# An antibody against the RNase P protein of Legionella

A phenylalanine on one helix of the ribonuclease P protein component of Legionella pneumophila sat amid a cluster of antibody side chains in this design. Beside it ran a strand bearing lysines and threonines.

Target sequence: MFAFKKAQRLLKKNDFDFVFESAKKITTEDFIFLFRENKLGYARLGLALSKKMIAKAHDRNRIKRLLRESFRHTNLPAVDIIILARPGLAKKTNLGINTKLNKTWEKLTSCYGK

Starting antibody Fv: VH: QVQLQQSGAEVKKPGESLKISCKGSGYNFDNYLIGWVRQMPGKGLEWMGIILPDYDLIRYSPSFQGQVTISADKSISTAYMQWSSLKASDTAMYYCARELDFVDSPSSSDGNFALDIWGQGTMVTVSS VL: DIQMTQSPSTLSASVGDRVTITCRASQSVSSLLAWYQQKPGKAPKLLIYQASTLQSGVPSRFSGSESGTEFTLTISSLQPDDFATYYCQQSDGGLYTFGQGTKLEIK

Co-folded model of the target and the binder:
Amino acid sequence: MFAFKKAQRLLKKNDFDFVFESAKKITTEDFIFLFRENKLGYARLGLALSKKMIAKAHDRNRIKRLLRESFRHTNLPAVDIIILARPGLAKKTNLGINTKLNKTWEKLTSCYGK
Amino acid sequence: QVQLQQSGAEVKKPGESLKISCKGSGYNFDNYLIGWVRQMPGKGLEWMGIILPDYDLIRYSPSFQGQVTISADKSISTAYMQWSSLKASDTAMYYCARELDFVDSPSSSDGNFALDIWGQGTMVTVSS
Amino acid sequence: DIQMTQSPSTLSASVGDRVTITCRASQSVSSLLAWYQQKPGKAPKLLIYQASTLQSGVPSRFSGSESGTEFTLTISSLQPDDFATYYCQQSDGGLYTFGQGTKLEIK
């Protein structure tokens, strides 16, 4: 089980802008994934979970934990990943979110796979 | 009804500034990419750049990088394109368009930025 | 840079004809290709996305296919309303390149 280290975090607007400049995109009912290959040898994760999409702080904290946990446990290519929330996400169950995340990680990996 | 309403036609002189607008209605403006497309008189379509208003994420076509500024005001569901100093070669029709709505599909090709809702266009004429 | 080469530039045909318009990409675009129809003085209209998926409300006489880096728009039986200019557009890798267009004219 891998830790979510500080080096694996995308935190600043400039990091998000850099990813978007050359990003691939996967949209699901619940999420928008923007991702760009890096040269670091490992994946990084940034979260853009606006109050407009997820009004309650406890729901934002729940979703952040689910996303970070799923990221930690997935063997991902060396990509920078930004995840944005879509409306209605906070109403979804943890199991439902995790199921969609696992499918989305597979789609993302296939963009770089053999 | 999902719609994009663009600002009216403009007649300008070289060296003048201009800001044109694209107002979205009938959908969640922040969650959809808005693309800008130029069509010079008698010519084909050229993508200029895109914006995802949520988090203000902007990408320019290499041909237009540094030539225009794309922005959005989420409070009024409006995207903008702006020139600081117009040239005669900027004479064209300018379209804004929204990316295809997400349909509940298991397809692995969700990275498609096809444009399904188009504004009516803003004709910009730059002449002495 | 992905180049999209669209052919032919102009196509003359009669009502009832089967017509084929081709786009070739300079490299793989992972089926991320769309087709648009544009009539004079009007905004483009999306016909097909993901190479072969028909947009809602588009007649079934329109179809799209791909083979390697070659993409094809087919109109199985041309109708009067189909005389227009057609554009392909790729969207792989964060680029949104249009082909140069094919003008479909009445014979």

The structures and outcomes described here were all computed, and none was measured. Each round mutated the best design so far, called the parent. Antibody residues carry HC or LC, for heavy or light chain, and are numbered sequentially along each chain. Residues without a prefix, like that phenylalanine, F20, belong to the target.

## The helix and its neighboring strand

In round 1, HC L57I was predicted to weaken binding sharply. This CDR-H2 leucine had rested against F16 and F20, whereas the variant could not be placed reliably on the target. Isoleucine is just as greasy but branches nearer the backbone, so shape probably mattered.

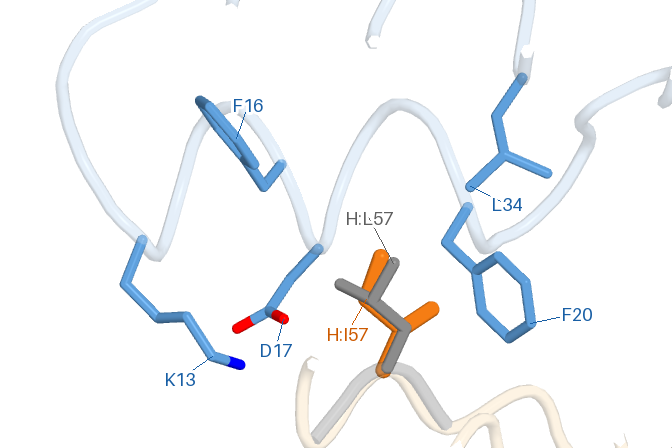
HC L57I overlaid on the parent's pose near F16 and F20, with the old side chain gray, the new one orange and target residues blue. Throughout, dashed lines are the polar contacts of just the one model drawn; the text goes by what most predictions agree on, which may be fewer bonds.

Round 2, HC G111D, left predicted affinity far below the parent's. The CDR-H3 glycine had formed a backbone-to-backbone hydrogen bond with K25, and no dependable complex emerged without it. Such a close approach may leave little room for a side chain, even one that suits lysine's charge.

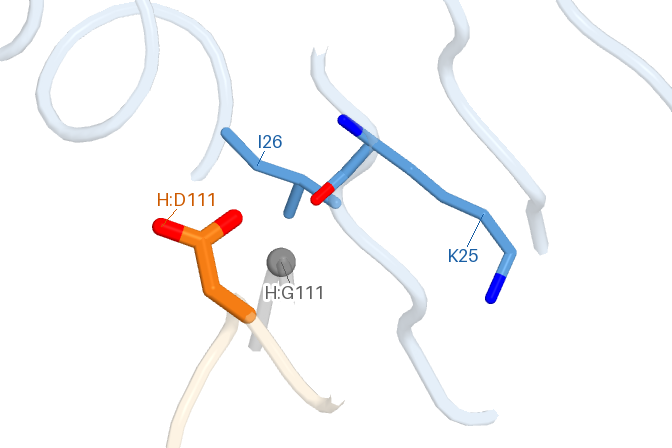
HC G111D overlaid on the parent's pose beside K25 and I26.

With HC F113E in round 3, modelled binding dropped steeply. The phenylalanine had lain against K25, and the variant's position was uncertain. Lysine has a long hydrocarbon stem, which a ring may cover better than a carboxylate can.

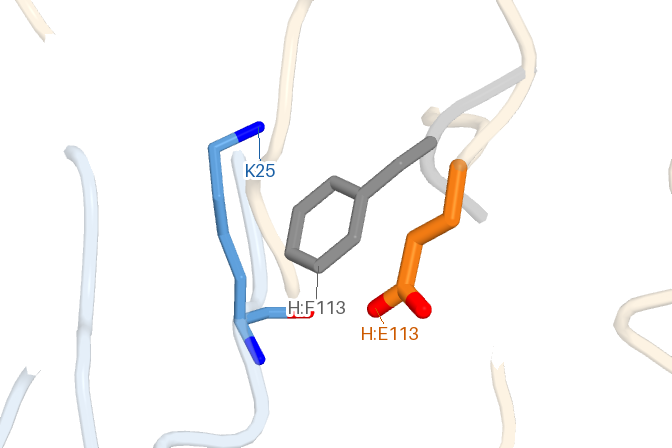
HC F113E overlaid on the parent's pose next to K25.

HC F102E, in round 4, was also expected to weaken binding greatly. The ring had contacted T27 and T28, but the glutamate version found no convincing placement. It removed a broad surface and added negative charge near E29, either of which could have hurt.

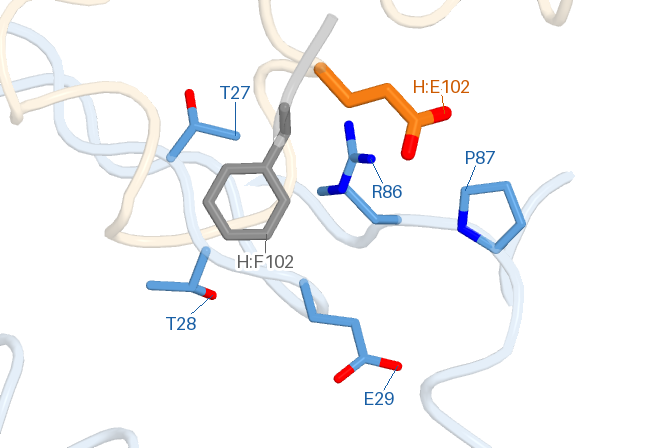
HC F102E overlaid on the parent's pose near T27, T28 and E29.

## CDR-H1, CDR-H2 and the light chain edge

Round 5 paired HC N31F with HC S107Y, and computed affinity fell a long way. HC N31 had touched M53, while HC S107 had no steady partner. With two rings added at once and no trustworthy pose, neither could be singled out.

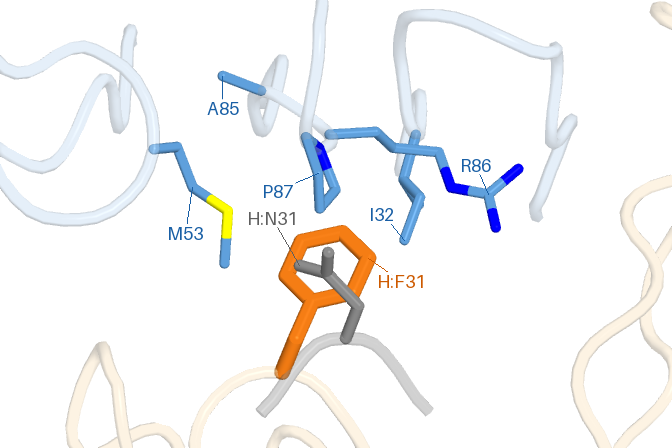
HC N31F with I32, M53 and R86.

Making HC L52T in round 6 sent predicted binding far down. The leucine had spanned F20 and L84, and the variant did not settle clearly on the target. Threonine is shorter and more polar, and likely could not fill that hydrophobic space.

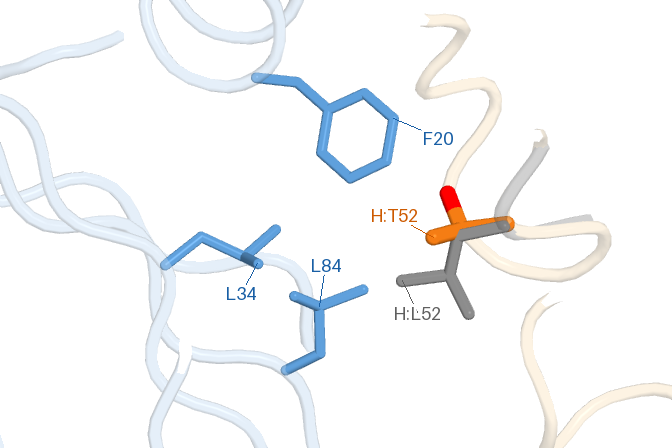
HC L52T overlaid on the parent's pose near F20, L34 and L84.

In round 7, LC D92S left modelled binding about unchanged. The CDR-L3 aspartate had only grazed K24, and serine made no lasting contact, so there seemed little to lose. The parent kept its aspartate.

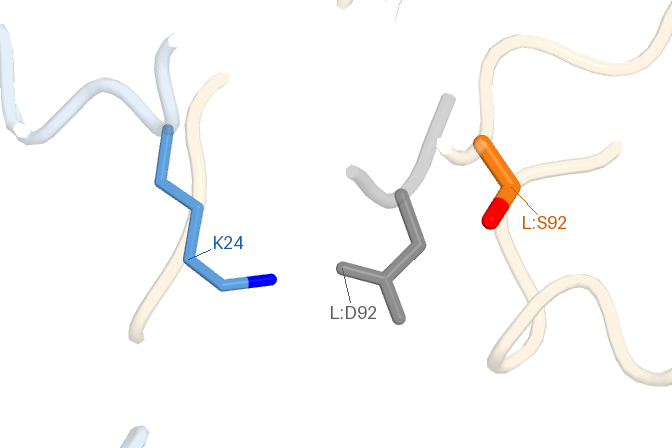
LC D92S beside K24.

Round 8 combined HC N31I and LC D92W, and predicted affinity was plainly diminished. Isoleucine retained the M53 contact, while tryptophan found no stable partner. Elsewhere, HC D110 gained contact with K24 and HC Y55 lost K13. These shifts did not reveal which mutation was responsible.

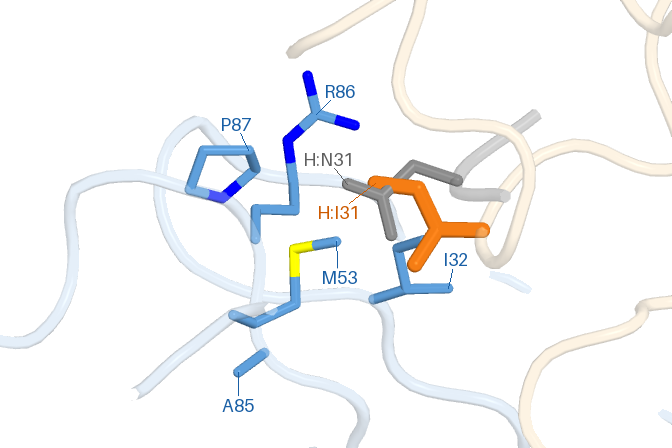
HC N31I near I32, M53 and A85.

With HC D30N and HC L52R in round 9, expected binding plunged. No reliable pose remained. One mutation removed the charge behind a salt bridge to K52, and the other put a charge where leucine had met F20 and L84. Both were plausible causes.

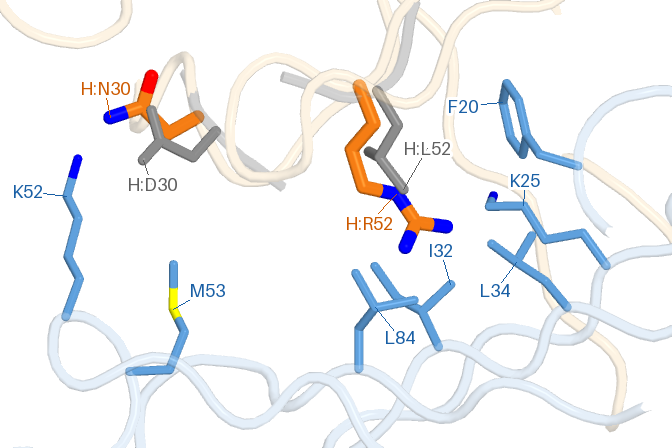
HC L52R and HC D30N overlaid on the parent's pose, with F20, K52 and L84.

HC R59Y, in round 10, was predicted to weaken binding severely. Arginine had leaned on F20 and E21 and hydrogen-bonded to the backbone of F20, E21 and A23. The variant's placement was unresolved, but a rigid tyrosine probably could not mimic arginine's fan of hydrogen-bond donors.

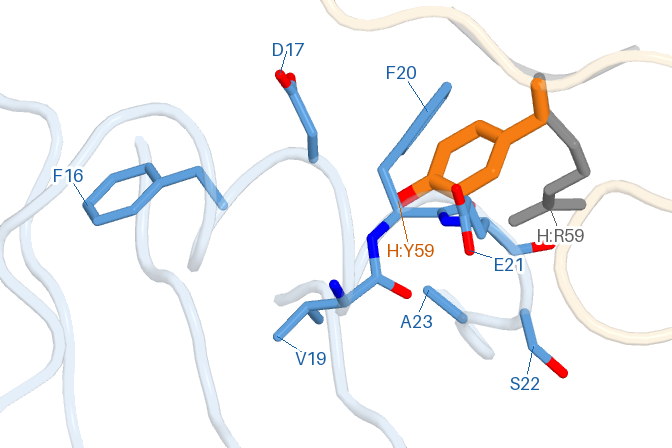
HC R59Y overlaid on the parent's pose near F20, E21 and A23.

Round 11 brought HC Y32K and HC D54N, and computed affinity ended far below the parent's. Where tyrosine had brushed R86, lysine set one positive charge near another. HC position 54 traded L84 for M53. HC L52 also lost F20, and HC Y55 exchanged K13 and F16 for L84. Repulsion and a loosened hold on the helix may both have contributed.

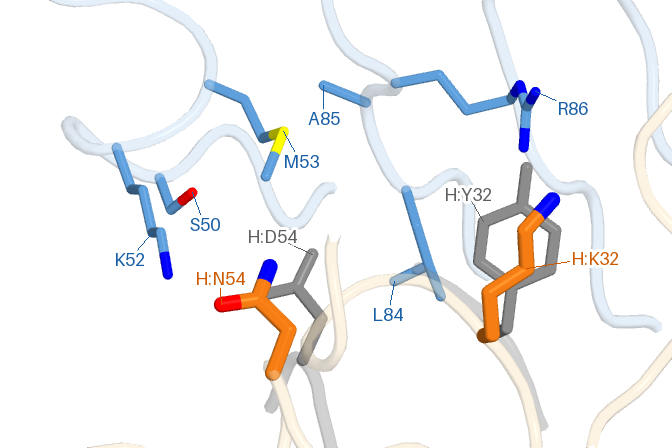
HC D54N and HC Y32K with M53, L84 and R86.

When HC Y55N and HC F113H were made in round 12, modelled binding fell heavily. The tyrosine had reached K13, F16 and A48, and the phenylalanine had covered K25. Both replacements were smaller and more polar, but without a credible complex their effects could not be separated.

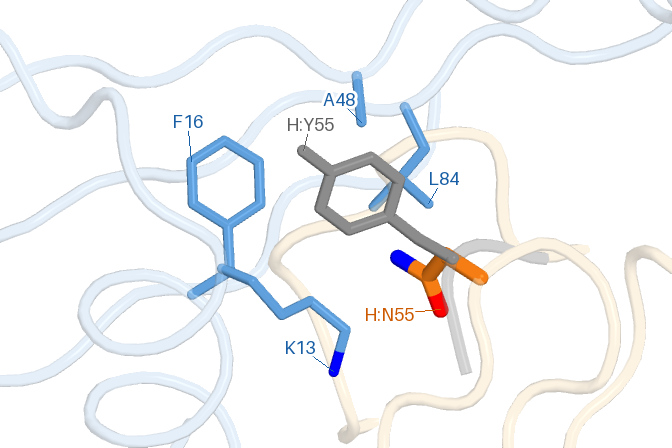
HC Y55N overlaid on the parent's pose near K13, F16 and A48.

## CDR-H3 near the target's C-terminal helix

In round 13, HC D110L was predicted to strengthen binding. Aspartate had made only glancing contact with K25, whereas leucine reached the target's C111. A nonpolar side chain likely suited that cysteine better than a charge with no firm partner. This design became the parent.

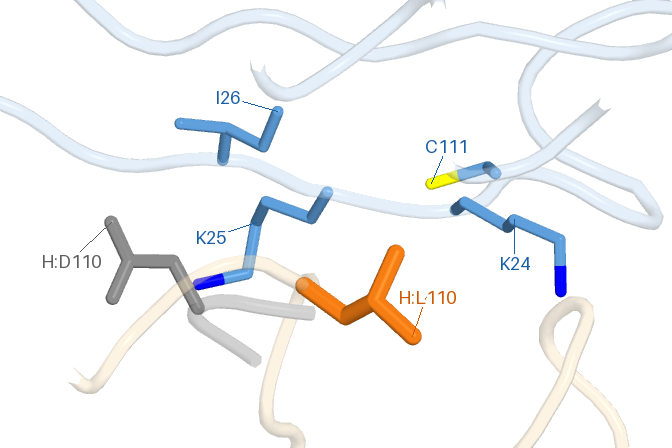
HC D110L near K24, K25, I26 and C111, with the old binder overlaid on the new pose.

## The residues surrounding F20

Round 14 added HC L57W and HC G111Q, and predicted affinity was greatly reduced. Tryptophan gave up F16, contacted F20, K25 and L34, and hydrogen-bonded to the F20 backbone. Glutamine lost glycine's backbone bond to K25. The antibody shifted, parting HC L33 and HC I50 from F20, and HC N31 from I32. Extra bulk at either site could have displaced it.

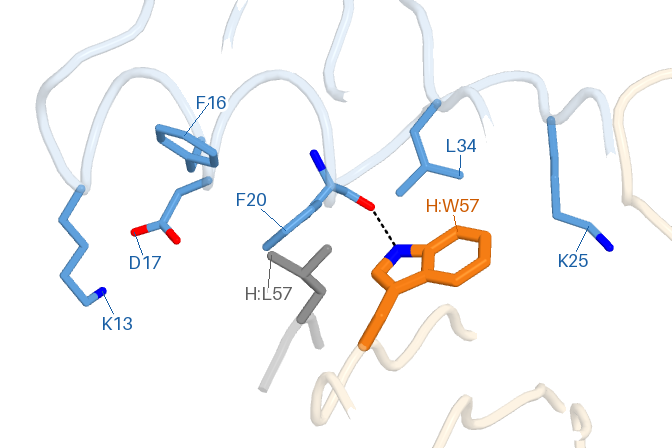
HC L57W with F16, F20, K25 and L34.

With HC N31I and HC I50W in round 15, computed binding went down markedly. In this parent, HC N31 touched I32 and M53 and hydrogen-bonded to the A85 backbone. Isoleucine kept only M53 of these, adding R86 and P87. Tryptophan merely skimmed F20, which HC I50 had contacted fully. HC L33 lost F20, and HC L52 and HC D54 lost L84. New contacts, including an HC D101 salt bridge to R86, apparently could not compensate.

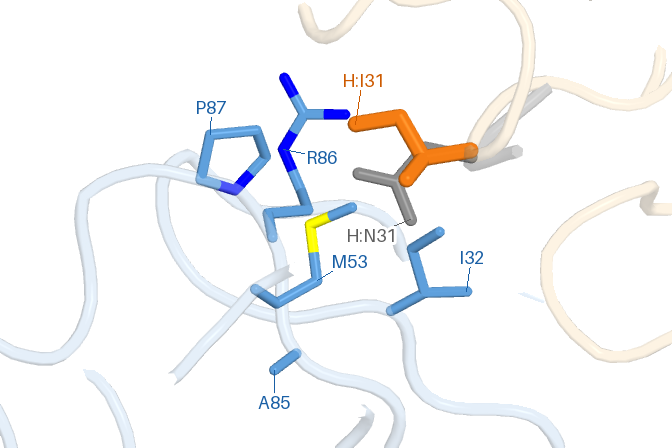
HC N31I among I32, M53, A85, R86 and P87.

HC L33T, in round 16, was expected to weaken binding plainly. Leucine had pressed against F20, while threonine only brushed K25. The shorter side chain presumably left part of the ring uncovered.

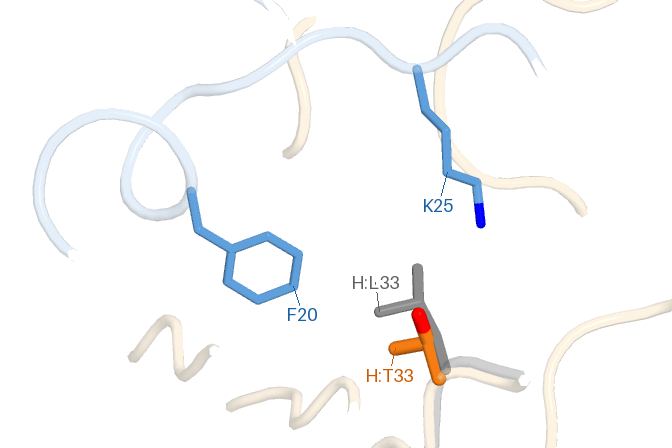
HC L33T near F20 and K25.

## CDR-H3 around T28

Round 17 paired HC F102Y with HC S108P, and predicted affinity improved over the parent. Phenylalanine had contacted only T27 in that design, but tyrosine reached T27, T28 and E29. Proline replaced serine's backbone hydrogen bond to K107 with contacts to T28, K103 and T104, and may have stiffened the loop. Neither was tested alone, so the gain belonged to the pair, and both were kept.

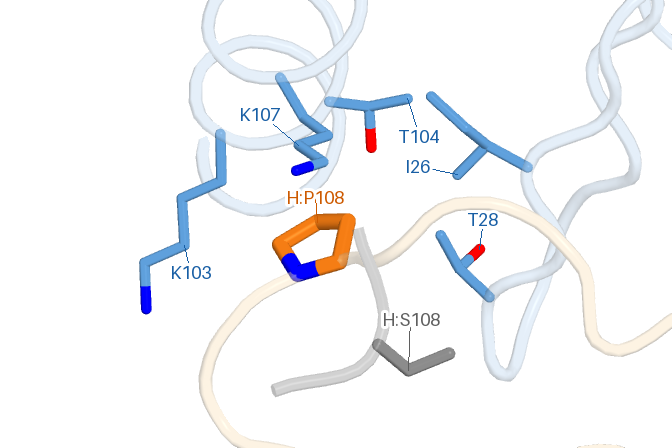
HC S108P near T28, K103, T104 and K107, with the old binder overlaid on the new pose.

## What the target wants

The best design carried HC F102Y, HC S108P and HC D110L, all in CDR-H3, and was predicted to bind better than the start. In its confidently modelled interface, HC L110 lay against K24, I26 and C111, and LC D92 formed a salt bridge with K24.

Final antibody Fv: VH: QVQLQQSGAEVKKPGESLKISCKGSGYNFDNYLIGWVRQMPGKGLEWMGIILPDYDLIRYSPSFQGQVTISADKSISTAYMQWSSLKASDTAMYYCARELDYVDSPSPSLGNFALDIWGQGTMVTVSS VL: DIQMTQSPSTLSASVGDRVTITCRASQSVSSLLAWYQQKPGKAPKLLIYQASTLQSGVPSRFSGSESGTEFTLTISSLQPDDFATYYCQQSDGGLYTFGQGTKLEIK

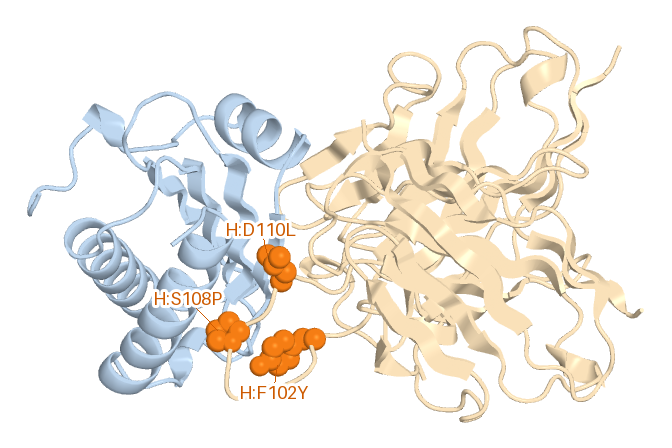
The whole final complex, with the target pale blue, the antibody pale orange and side chains that differ from the start as orange spheres.

The predictions favored a close-fitting hydrophobic cradle for F20 and neighboring F16 and L84. That meant leucines at HC 33, 52 and 57, with HC I50 alongside and HC R59 bonding to the target's backbone. At K25 they favored glycine at HC 111 and a nonpolar ring at HC 113. Salt bridges from HC E99 to K25 and HC D30 to K52 persisted, though neither was tested alone.

Predicted gains came where CDR-H3 extended its reach, with leucine at HC 110 facing C111, and with tyrosine at HC 102 and proline at HC 108 together around T28. The models argued against shortening or rebranching the leucines around F20, and against putting acids at HC 102, 111 or 113, however inviting the target's lysines looked.